User: How does this minibinder sit on its target, an 8-oxo-dGTP diphosphatase from Desulfovibrionaceae?

Target: MRVVPVVAGILWRGDRFLAVCRPEGKPRAGAWEFPGGKVEPGETPEEALARELGEELGVRPLTASLWREVRHDYPELSVALRFYHVTRFEGEPFPHEGHGLAWMTRTEALALPFLEADLELVADLPDRP

Starting binder: MSENNLNELTDKQKLLMTKLIQELAVAYFEEGLSFDEAMDILYERLKDEINPKLIRREGRIRLKRHLKVYKKFDEAGELNDPAAYIR

A model of the two together, with the target as the first chain:
């Protein structure tokens, strides 16, 4: 069974976090998620987080802490996700890969079509990091 | 003490409704479930947790929103594709 390591960052600005919406042409276009991606060979999870946030948003995380690790098992693979609170970062998020961007509260996010893996995390978010 | 607010769902109620809506959206496209059948299931599964008026009003709006997105998943063969969860 193959295990795919994935990192995601929950960027906070006050009591709102940044969620992104997958653009047309990507798998699951229209789904909401936390920004991130696969950990590449030779990277630590923290290095992957910084790279992915840079690539997707033009943001460099300055303060990031691991919040949750979750696993989703499917017949042919498993996805191992690490979610980080990112409470300080440089740069203004911009959709370099075409994602929709929104700063939202937990209440707002719970009504949206989030990826299944991410929805459980949304439900567990604190009001503030 | 829970509040029976006809105008809004609590966060717990939103989670319950969204999870069921996601299941119903898959069944809609995979099994040919009708919109009305999906609403009946939503009502029957949630009526002990959520005010019935909120189920009908909020549930209908949110189910329609999800079905528009899940239609794209279905057309792309992605309703149950685990690779779609890899960002």
């Amino acid at each position: 069974m193959r295990v795919v390591p994935v990192v995601a960052g929950i960027l906070w600005r006050g009591d709102r976090f940044l969620a992104v919406c997958r653009p047309e042409g990507k798998p699951r276009a229209g789904a909401w998620e936390f920004p991130g991606g696969k950990v590449e060979p030779g990277e630590t999870p923290e290095e992957a987080l910084a790279r992915e946030l840079g690539e997707e948003l033009g943001v460099r995380p300055l303060t990031a802490s691991l919040w949750r690790e979750v696993r989703h098992d499917y017949p042919e693979l498993s996805v191992a996700l690490r979610f980080y609170h990112v409470t300080r970062f440089e740069g203004e998020p911009f959709p370099h890969e075409g994602h929709g961007l929104a700063w939202m509260t937990r209440t707002e996010a719970l009504a949206l079509p989030f990826l299944e893996a991410d929805l459980e995390l949304v439900a567990d978010l604190p009001d503030r990091p | 003490m829970s509040e029976n607010n006809l105008n809004e769902l609590t966060d717990k109620q939103k989670l319950l409704m969204t999870k069921l809506i996601q299941e119903l959206a898959v069944a809609y496209f995979e099994e040919g479930l009708s919109f009305d059948e999906a609403m009946d299931i939503l009502y029957e599964r949630l009526k002990d947790e959520i005010n019935p008026k909120l189920i009908r009003r909020e549930g209908r709006i949110r189910l329609k929103r999800h079905l528009k997105v899940y239609k794209k998943f279905d057309e792309a063969g992605e309703l149950n594709d685990p690779a779609a969860y890899i960002r």

Advisor: The binder's second helix lies against target Leu110 and Leu119, and its fourth runs past target Pro113 and Arg28. Its tail ends in Arg87, which pairs with target Glu33 and Asp118. All structures and outcomes here are computed, not measured, so real binding may differ. Each mutant is compared with the reference, the best design so far.

User: What does Phe73Ser do?

Advisor: Binder Phe73, in the fourth helix, rests against target Arg28. The mutant ranks about level, so the reference stays. Serine hydrogen-bonds to that arginine, perhaps offsetting the loss of the ring and of backbone bonds from binder Glu78 and Leu79.

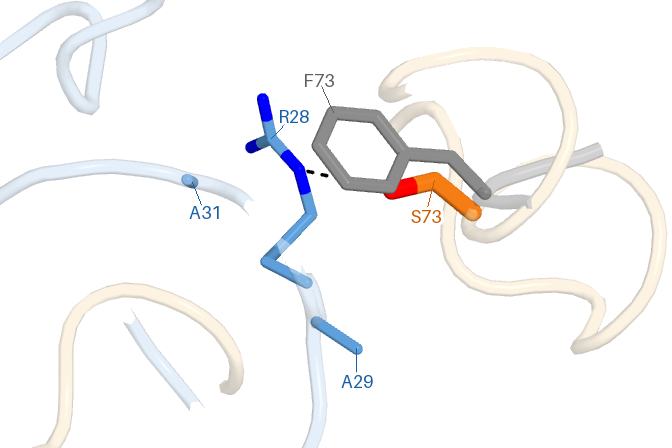
Phe73Ser, with the old side chain gray, the new one orange, and target Arg28, Ala29 and Ala31 blue. Dashes in these pictures mark polar contacts in a single prediction; the text goes by what most predictions agree on, which may be fewer bonds.

User: And Glu78Gly?

Advisor: In the binder's tail, Glu78 touches target Pro27 and hydrogen-bonds with target Arg28. The result is a predicted loss. Glycine keeps only the bond made by its own backbone, and the missing side chain and added flexibility may loosen the loop.

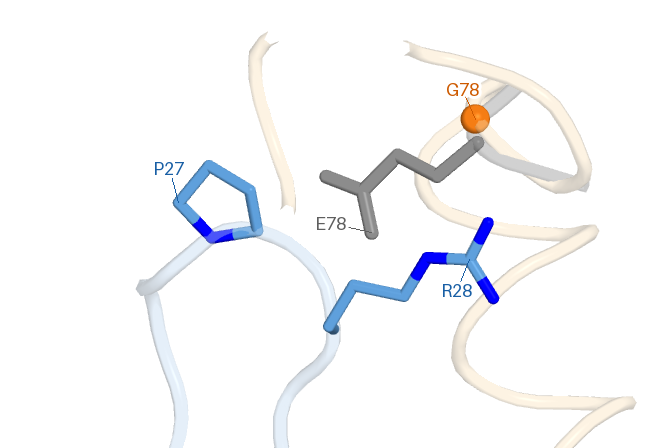
Glu78Gly beside target Pro27 and Arg28.

User: What about Leu15Tyr?

Advisor: Binder Leu15, in the second helix, meets target Leu110, Leu119 and Ala123. This mutant ranks better and becomes the reference. Tyrosine keeps those contacts and reaches target Glu120, so its ring probably covers this largely nonpolar patch more fully.

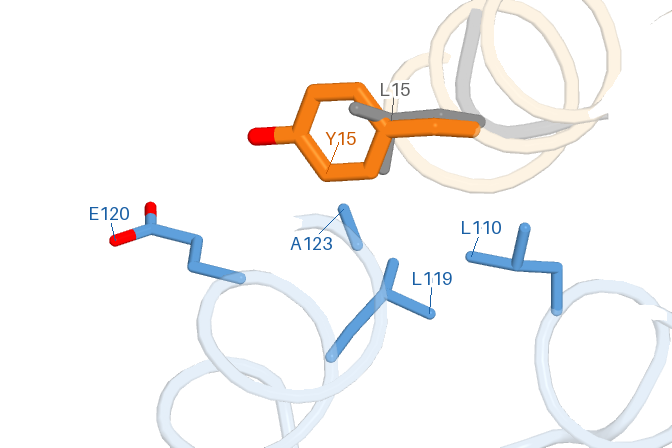
Leu15Tyr with target Leu110, Leu119, Glu120 and Ala123.

User: How does Phe73Lys fare?

Advisor: It replaces the binder ring lying against target Arg28, and it ranks far worse. Lysine still touches the arginine but brings a positive charge close to it. Backbone bonds from binder Glu78 and Leu79 disappear too, but serine loses those without penalty, making repulsion the likelier cause.

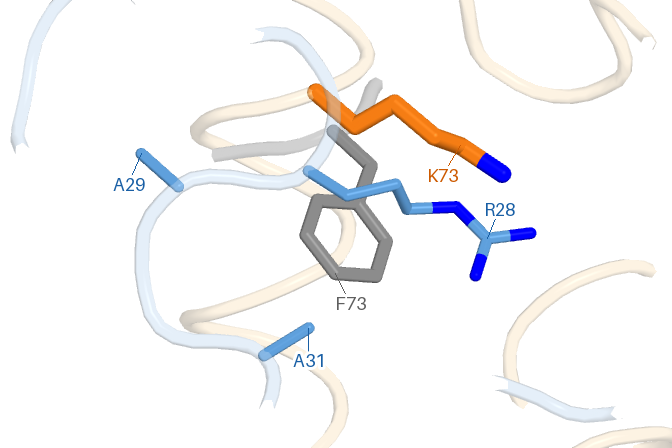
Phe73Lys near target Arg28, Ala29 and Ala31.

User: What happens with Tyr15Leu and Arg87Ile together?

Advisor: Binder Tyr15 covers the target's leucine patch, while binder Arg87 forms salt bridges with target Glu33 and Asp118. The pair brings a predicted loss. Leucine gives up target Glu120, and isoleucine only grazes target Arg22 and Gly36. The missing bridges plausibly matter, but undoing the earlier gain could also explain the result.

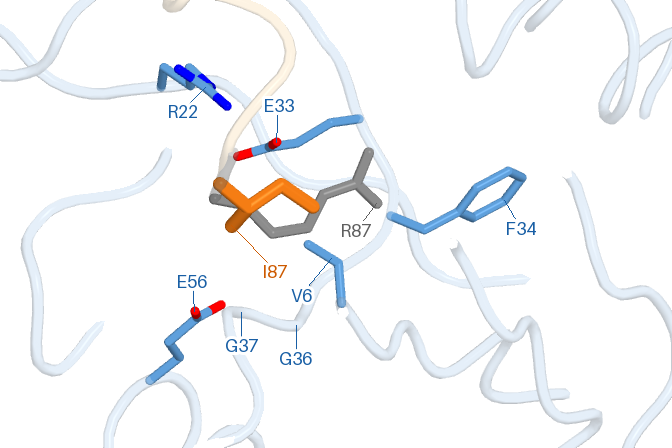
Arg87Ile among target Arg22, Glu33, Phe34 and Gly36.

User: And Phe73Trp with Tyr85Asn?

Advisor: Binder Phe73 leans on target Arg28, and Tyr85, in the tail, contacts target Arg28, Tyr74, Leu115 and Glu116. This is a predicted gain, and both substitutions carry forward. Tryptophan keeps the arginine contact, adds target Ala31 and hydrogen-bonds to the backbone of target Ala29. Asparagine sheds the tyrosine's packing but bonds to target Arg28 and, through its backbone, Arg22. The larger, uncharged indole may suit this loop, though neither change is tested alone.

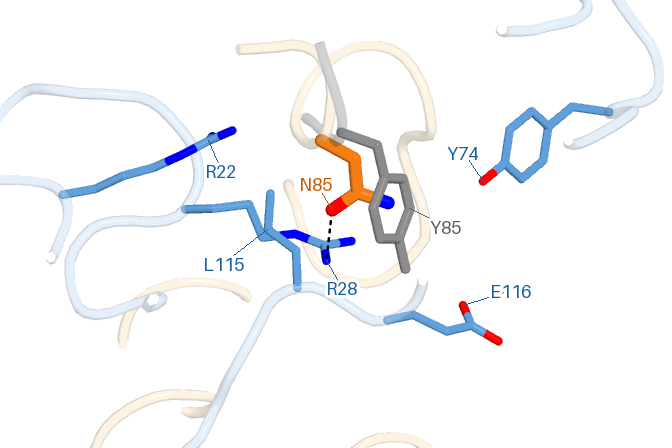
Tyr85Asn with target Arg22, Arg28, Tyr74, Leu115 and Glu116.

User: What do Tyr15Ala and Ile86Thr do?

Advisor: Binder Tyr15 sits on the leucine patch, and binder Ile86 nestles against target Val4, Lys38 and Val79. The mutant ranks worse. Alanine hardly reaches the patch, and threonine loses target Val79. Both remove nonpolar surface, so either could be responsible.

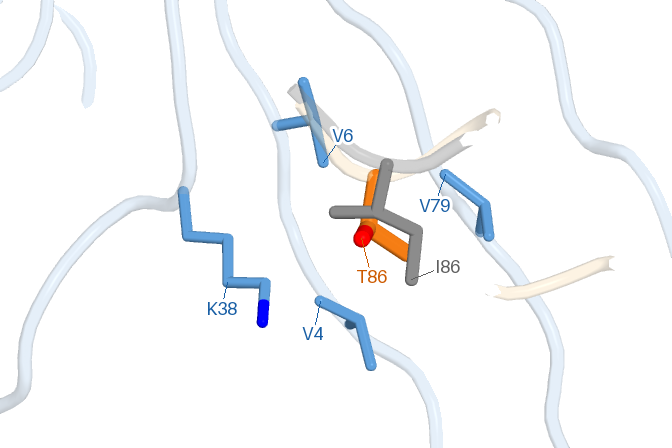
Ile86Thr beside target Val4, Val6, Lys38 and Val79.

User: How about Leu79Trp with Arg87Asp?

Advisor: The backbone of binder Leu79 bonds to target Arg28, while binder Arg87 engages target Glu33 and Asp118. The predicted loss is large. Tryptophan loses the backbone bond, and aspartate makes only glancing contacts. An acid is probably unwelcome near the target's acids, although the bulky tryptophan may share the blame.

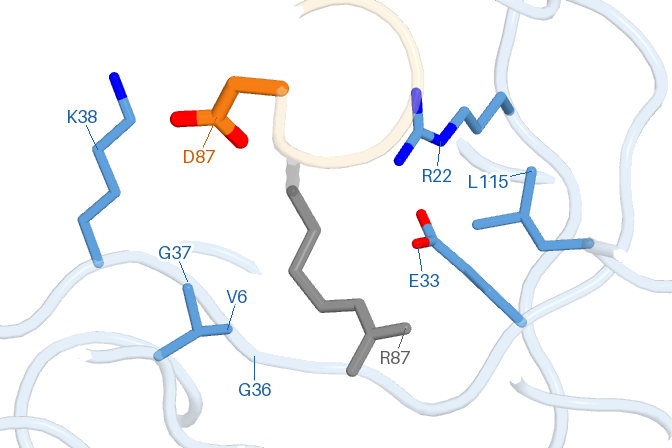
Arg87Asp near target Arg22, Glu33, Gly36 and Lys38.

User: And Arg87Asn by itself?

Advisor: Besides its salt bridges, binder Arg87 lies against target Val6, Gly36 and Gly37. Replacing it ranks worse. Asparagine merely brushes the pocket and forms no salt bridge, and neighboring binder Ile86 loses target Val4. This isolates the position and suggests that length, positive charge or both matter here.

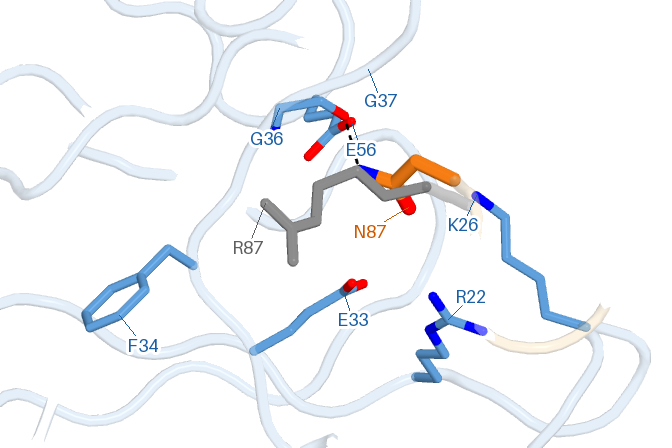
Arg87Asn among target Arg22, Glu33, Phe34, Gly36 and Gly37.

User: What comes of Arg62Leu and Val69Met?

Advisor: On the binder's fourth helix, Arg62 touches target Ala111 and Val69 touches target Gly30. The ranking is essentially unchanged, and neither is kept. Both contacts survive and methionine adds target Pro113, while binder Lys72 loses its salt bridge to target Glu24. These effects may cancel or simply be small.

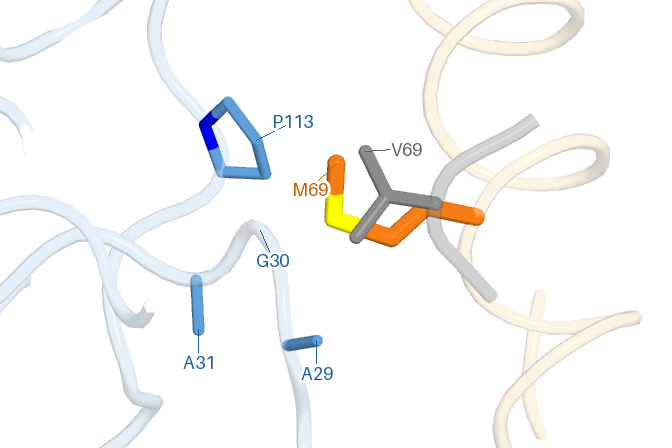
Val69Met beside target Ala29, Gly30, Ala31 and Pro113.

User: What about Ala84Gln with Arg87Glu?

Advisor: Binder Ala84 bonds through its backbone to target Arg22, and binder Arg87 occupies the acidic pocket. Together the substitutions give a predicted loss. Glutamine keeps the bond and adds contact with target Pro27 and Arg28, but glutamate loses the pocket contacts. Charge reversal is the likely cause, though it is not isolated here.

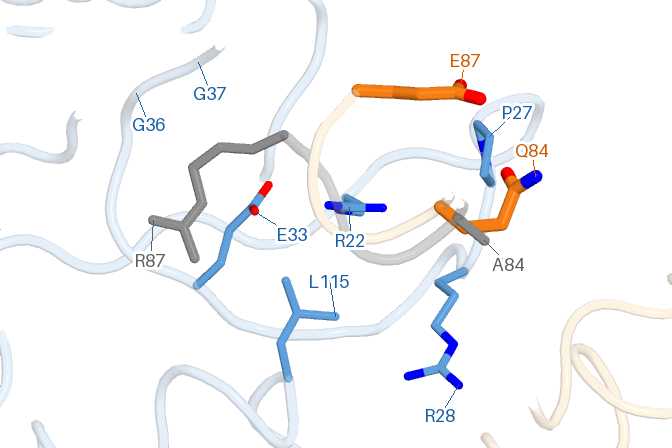
Arg87Glu and Ala84Gln with target Arg22, Pro27, Arg28 and Glu33.

User: And Gln22Met with Arg62Ile?

Advisor: Binder Gln22, in the second helix, hydrogen-bonds to the backbone of target Phe114, and binder Arg62 meets target Ala111. The mutant ranks better and is the new reference. Methionine trades the bond for packing against target Glu116, while isoleucine keeps the alanine contact. Binder Lys19 also gains a salt bridge to target Glu116 and touches target Leu119. A snugger fit of the helices may explain the gain, but the credit belongs to the pair.

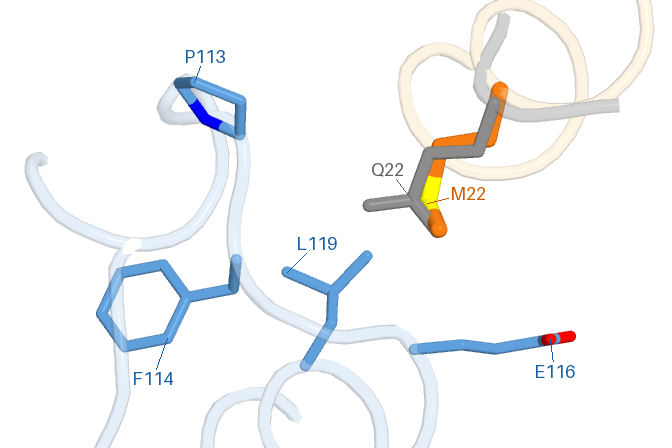
Gln22Met near target Pro113, Phe114, Glu116 and Leu119.

User: How do Asp11Glu and Arg65Lys fare?

Advisor: Binder Asp11 pairs with target Arg106 and bonds to target Thr107. Binder Arg65 lies against target Leu112 and Pro113 and bonds to the backbone of target Ala111. The ranking holds steady, as does the reference. Glutamate preserves its contacts and lysine loses only the backbone bond, which suggests that similar side chains of the same charge suffice.

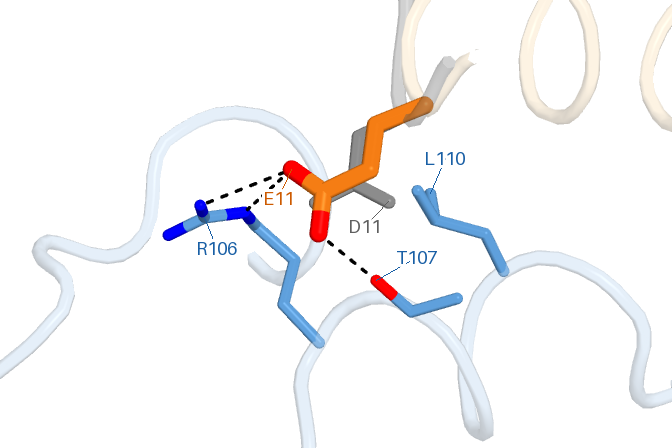
Asp11Glu with target Arg106, Thr107 and Leu110.

User: What about Tyr15Phe and Lys72Ile?

Advisor: Binder Tyr15 covers the leucine patch, and binder Lys72 pairs with target Glu24. The outcome is roughly a tie, so neither is adopted. Phenylalanine retains the patch and touches target Glu120, while isoleucine loses the salt bridge. Unless opposing effects cancel, neither the tyrosine hydroxyl nor that bridge seems to contribute much.

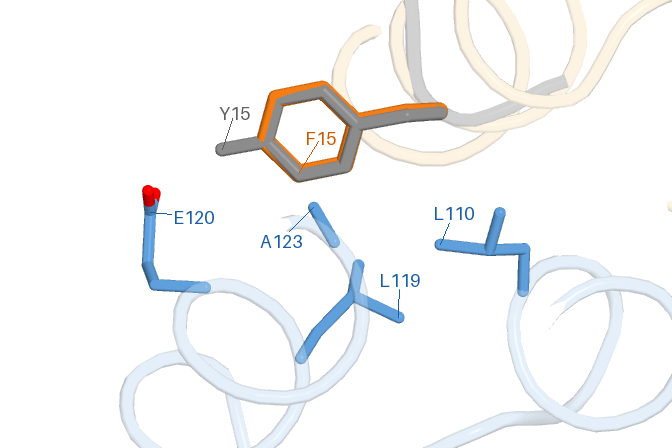
Tyr15Phe against target Leu110, Leu119, Glu120 and Ala123.

User: What does Arg87Lys do?

Advisor: Binder Arg87 bridges to target Glu33 and Asp118. The mutant ranks about the same, and arginine stays. Lysine makes the same bridges, touches target Val6, Ala8 and Gly36, and bonds to the backbone of target Phe34. The pocket apparently accepts either long, positive side chain.

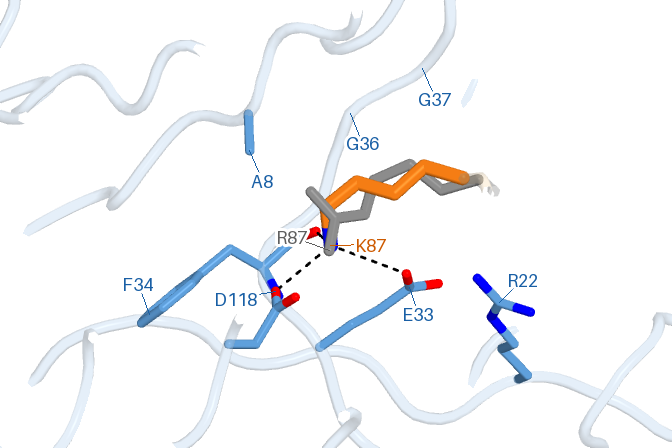
Arg87Lys among target Ala8, Glu33, Phe34, Gly36 and Asp118.

User: And Lys14Val with Ala84Gly?

Advisor: Binder Lys14 touches target Leu110 and Ala111 and bonds to the backbone of target Thr107, while binder Ala84 bonds to target Arg22. There is no clear predicted change, and the reference stands. Valine keeps the packing without the bond, and glycine keeps its backbone bond, so neither original side chain appears essential.

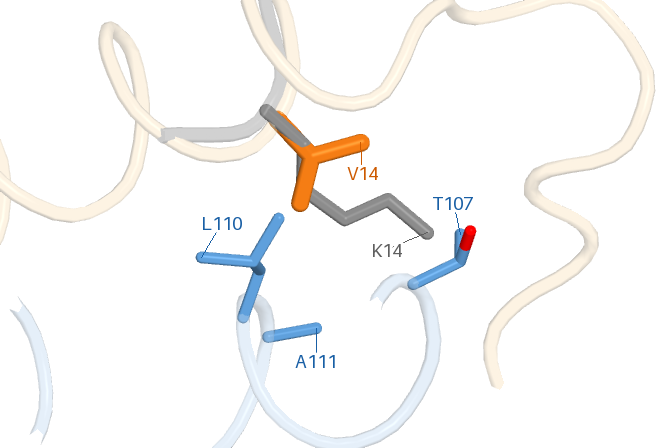
Lys14Val beside target Thr107, Leu110 and Ala111.

User: Which design is best overall?

Advisor: It carries Leu15Tyr, Gln22Met, Arg62Ile, Phe73Trp and Tyr85Asn. It ranks far better than the start, and its interface is predicted with confidence.

Final binder: MSENNLNELTDKQKYLMTKLIMELAVAYFEEGLSFDEAMDILYERLKDEINPKLIRREGRIILKRHLKVYKKWDEAGELNDPAANIR

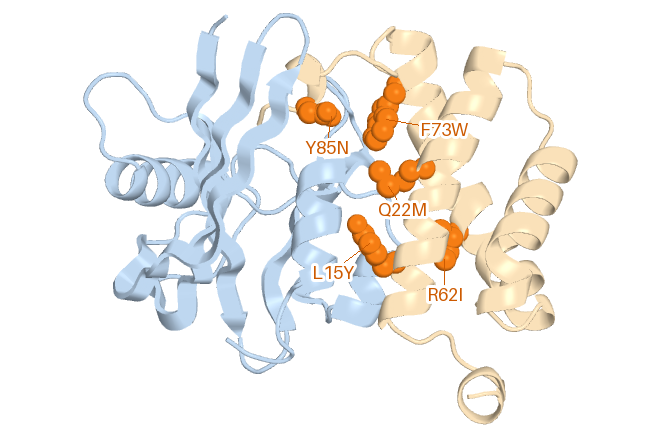
The final complex, with the target pale blue, the binder pale orange and the side chains that differ from the start as orange spheres.

User: What does this target want from a binder?

Advisor: The predictions favor arginine or lysine at binder position 87, reaching target Glu33 and Asp118, and an aromatic ring at binder position 15, covering target Leu110 and Leu119. Around target Arg28, they favor keeping binder Glu78 and combining Trp73 with Asn85. Binder Met22 and Ile62 are likewise supported only as a pair, and nonpolar Ile86 is probably worth keeping against the target's valines.

They disfavor lysine at binder position 73, glycine at 78, and shorter neutral or acidic residues at 87. Binder positions 11, 14, 65, 69, 72 and 84 look more tolerant, though that evidence comes from paired substitutions.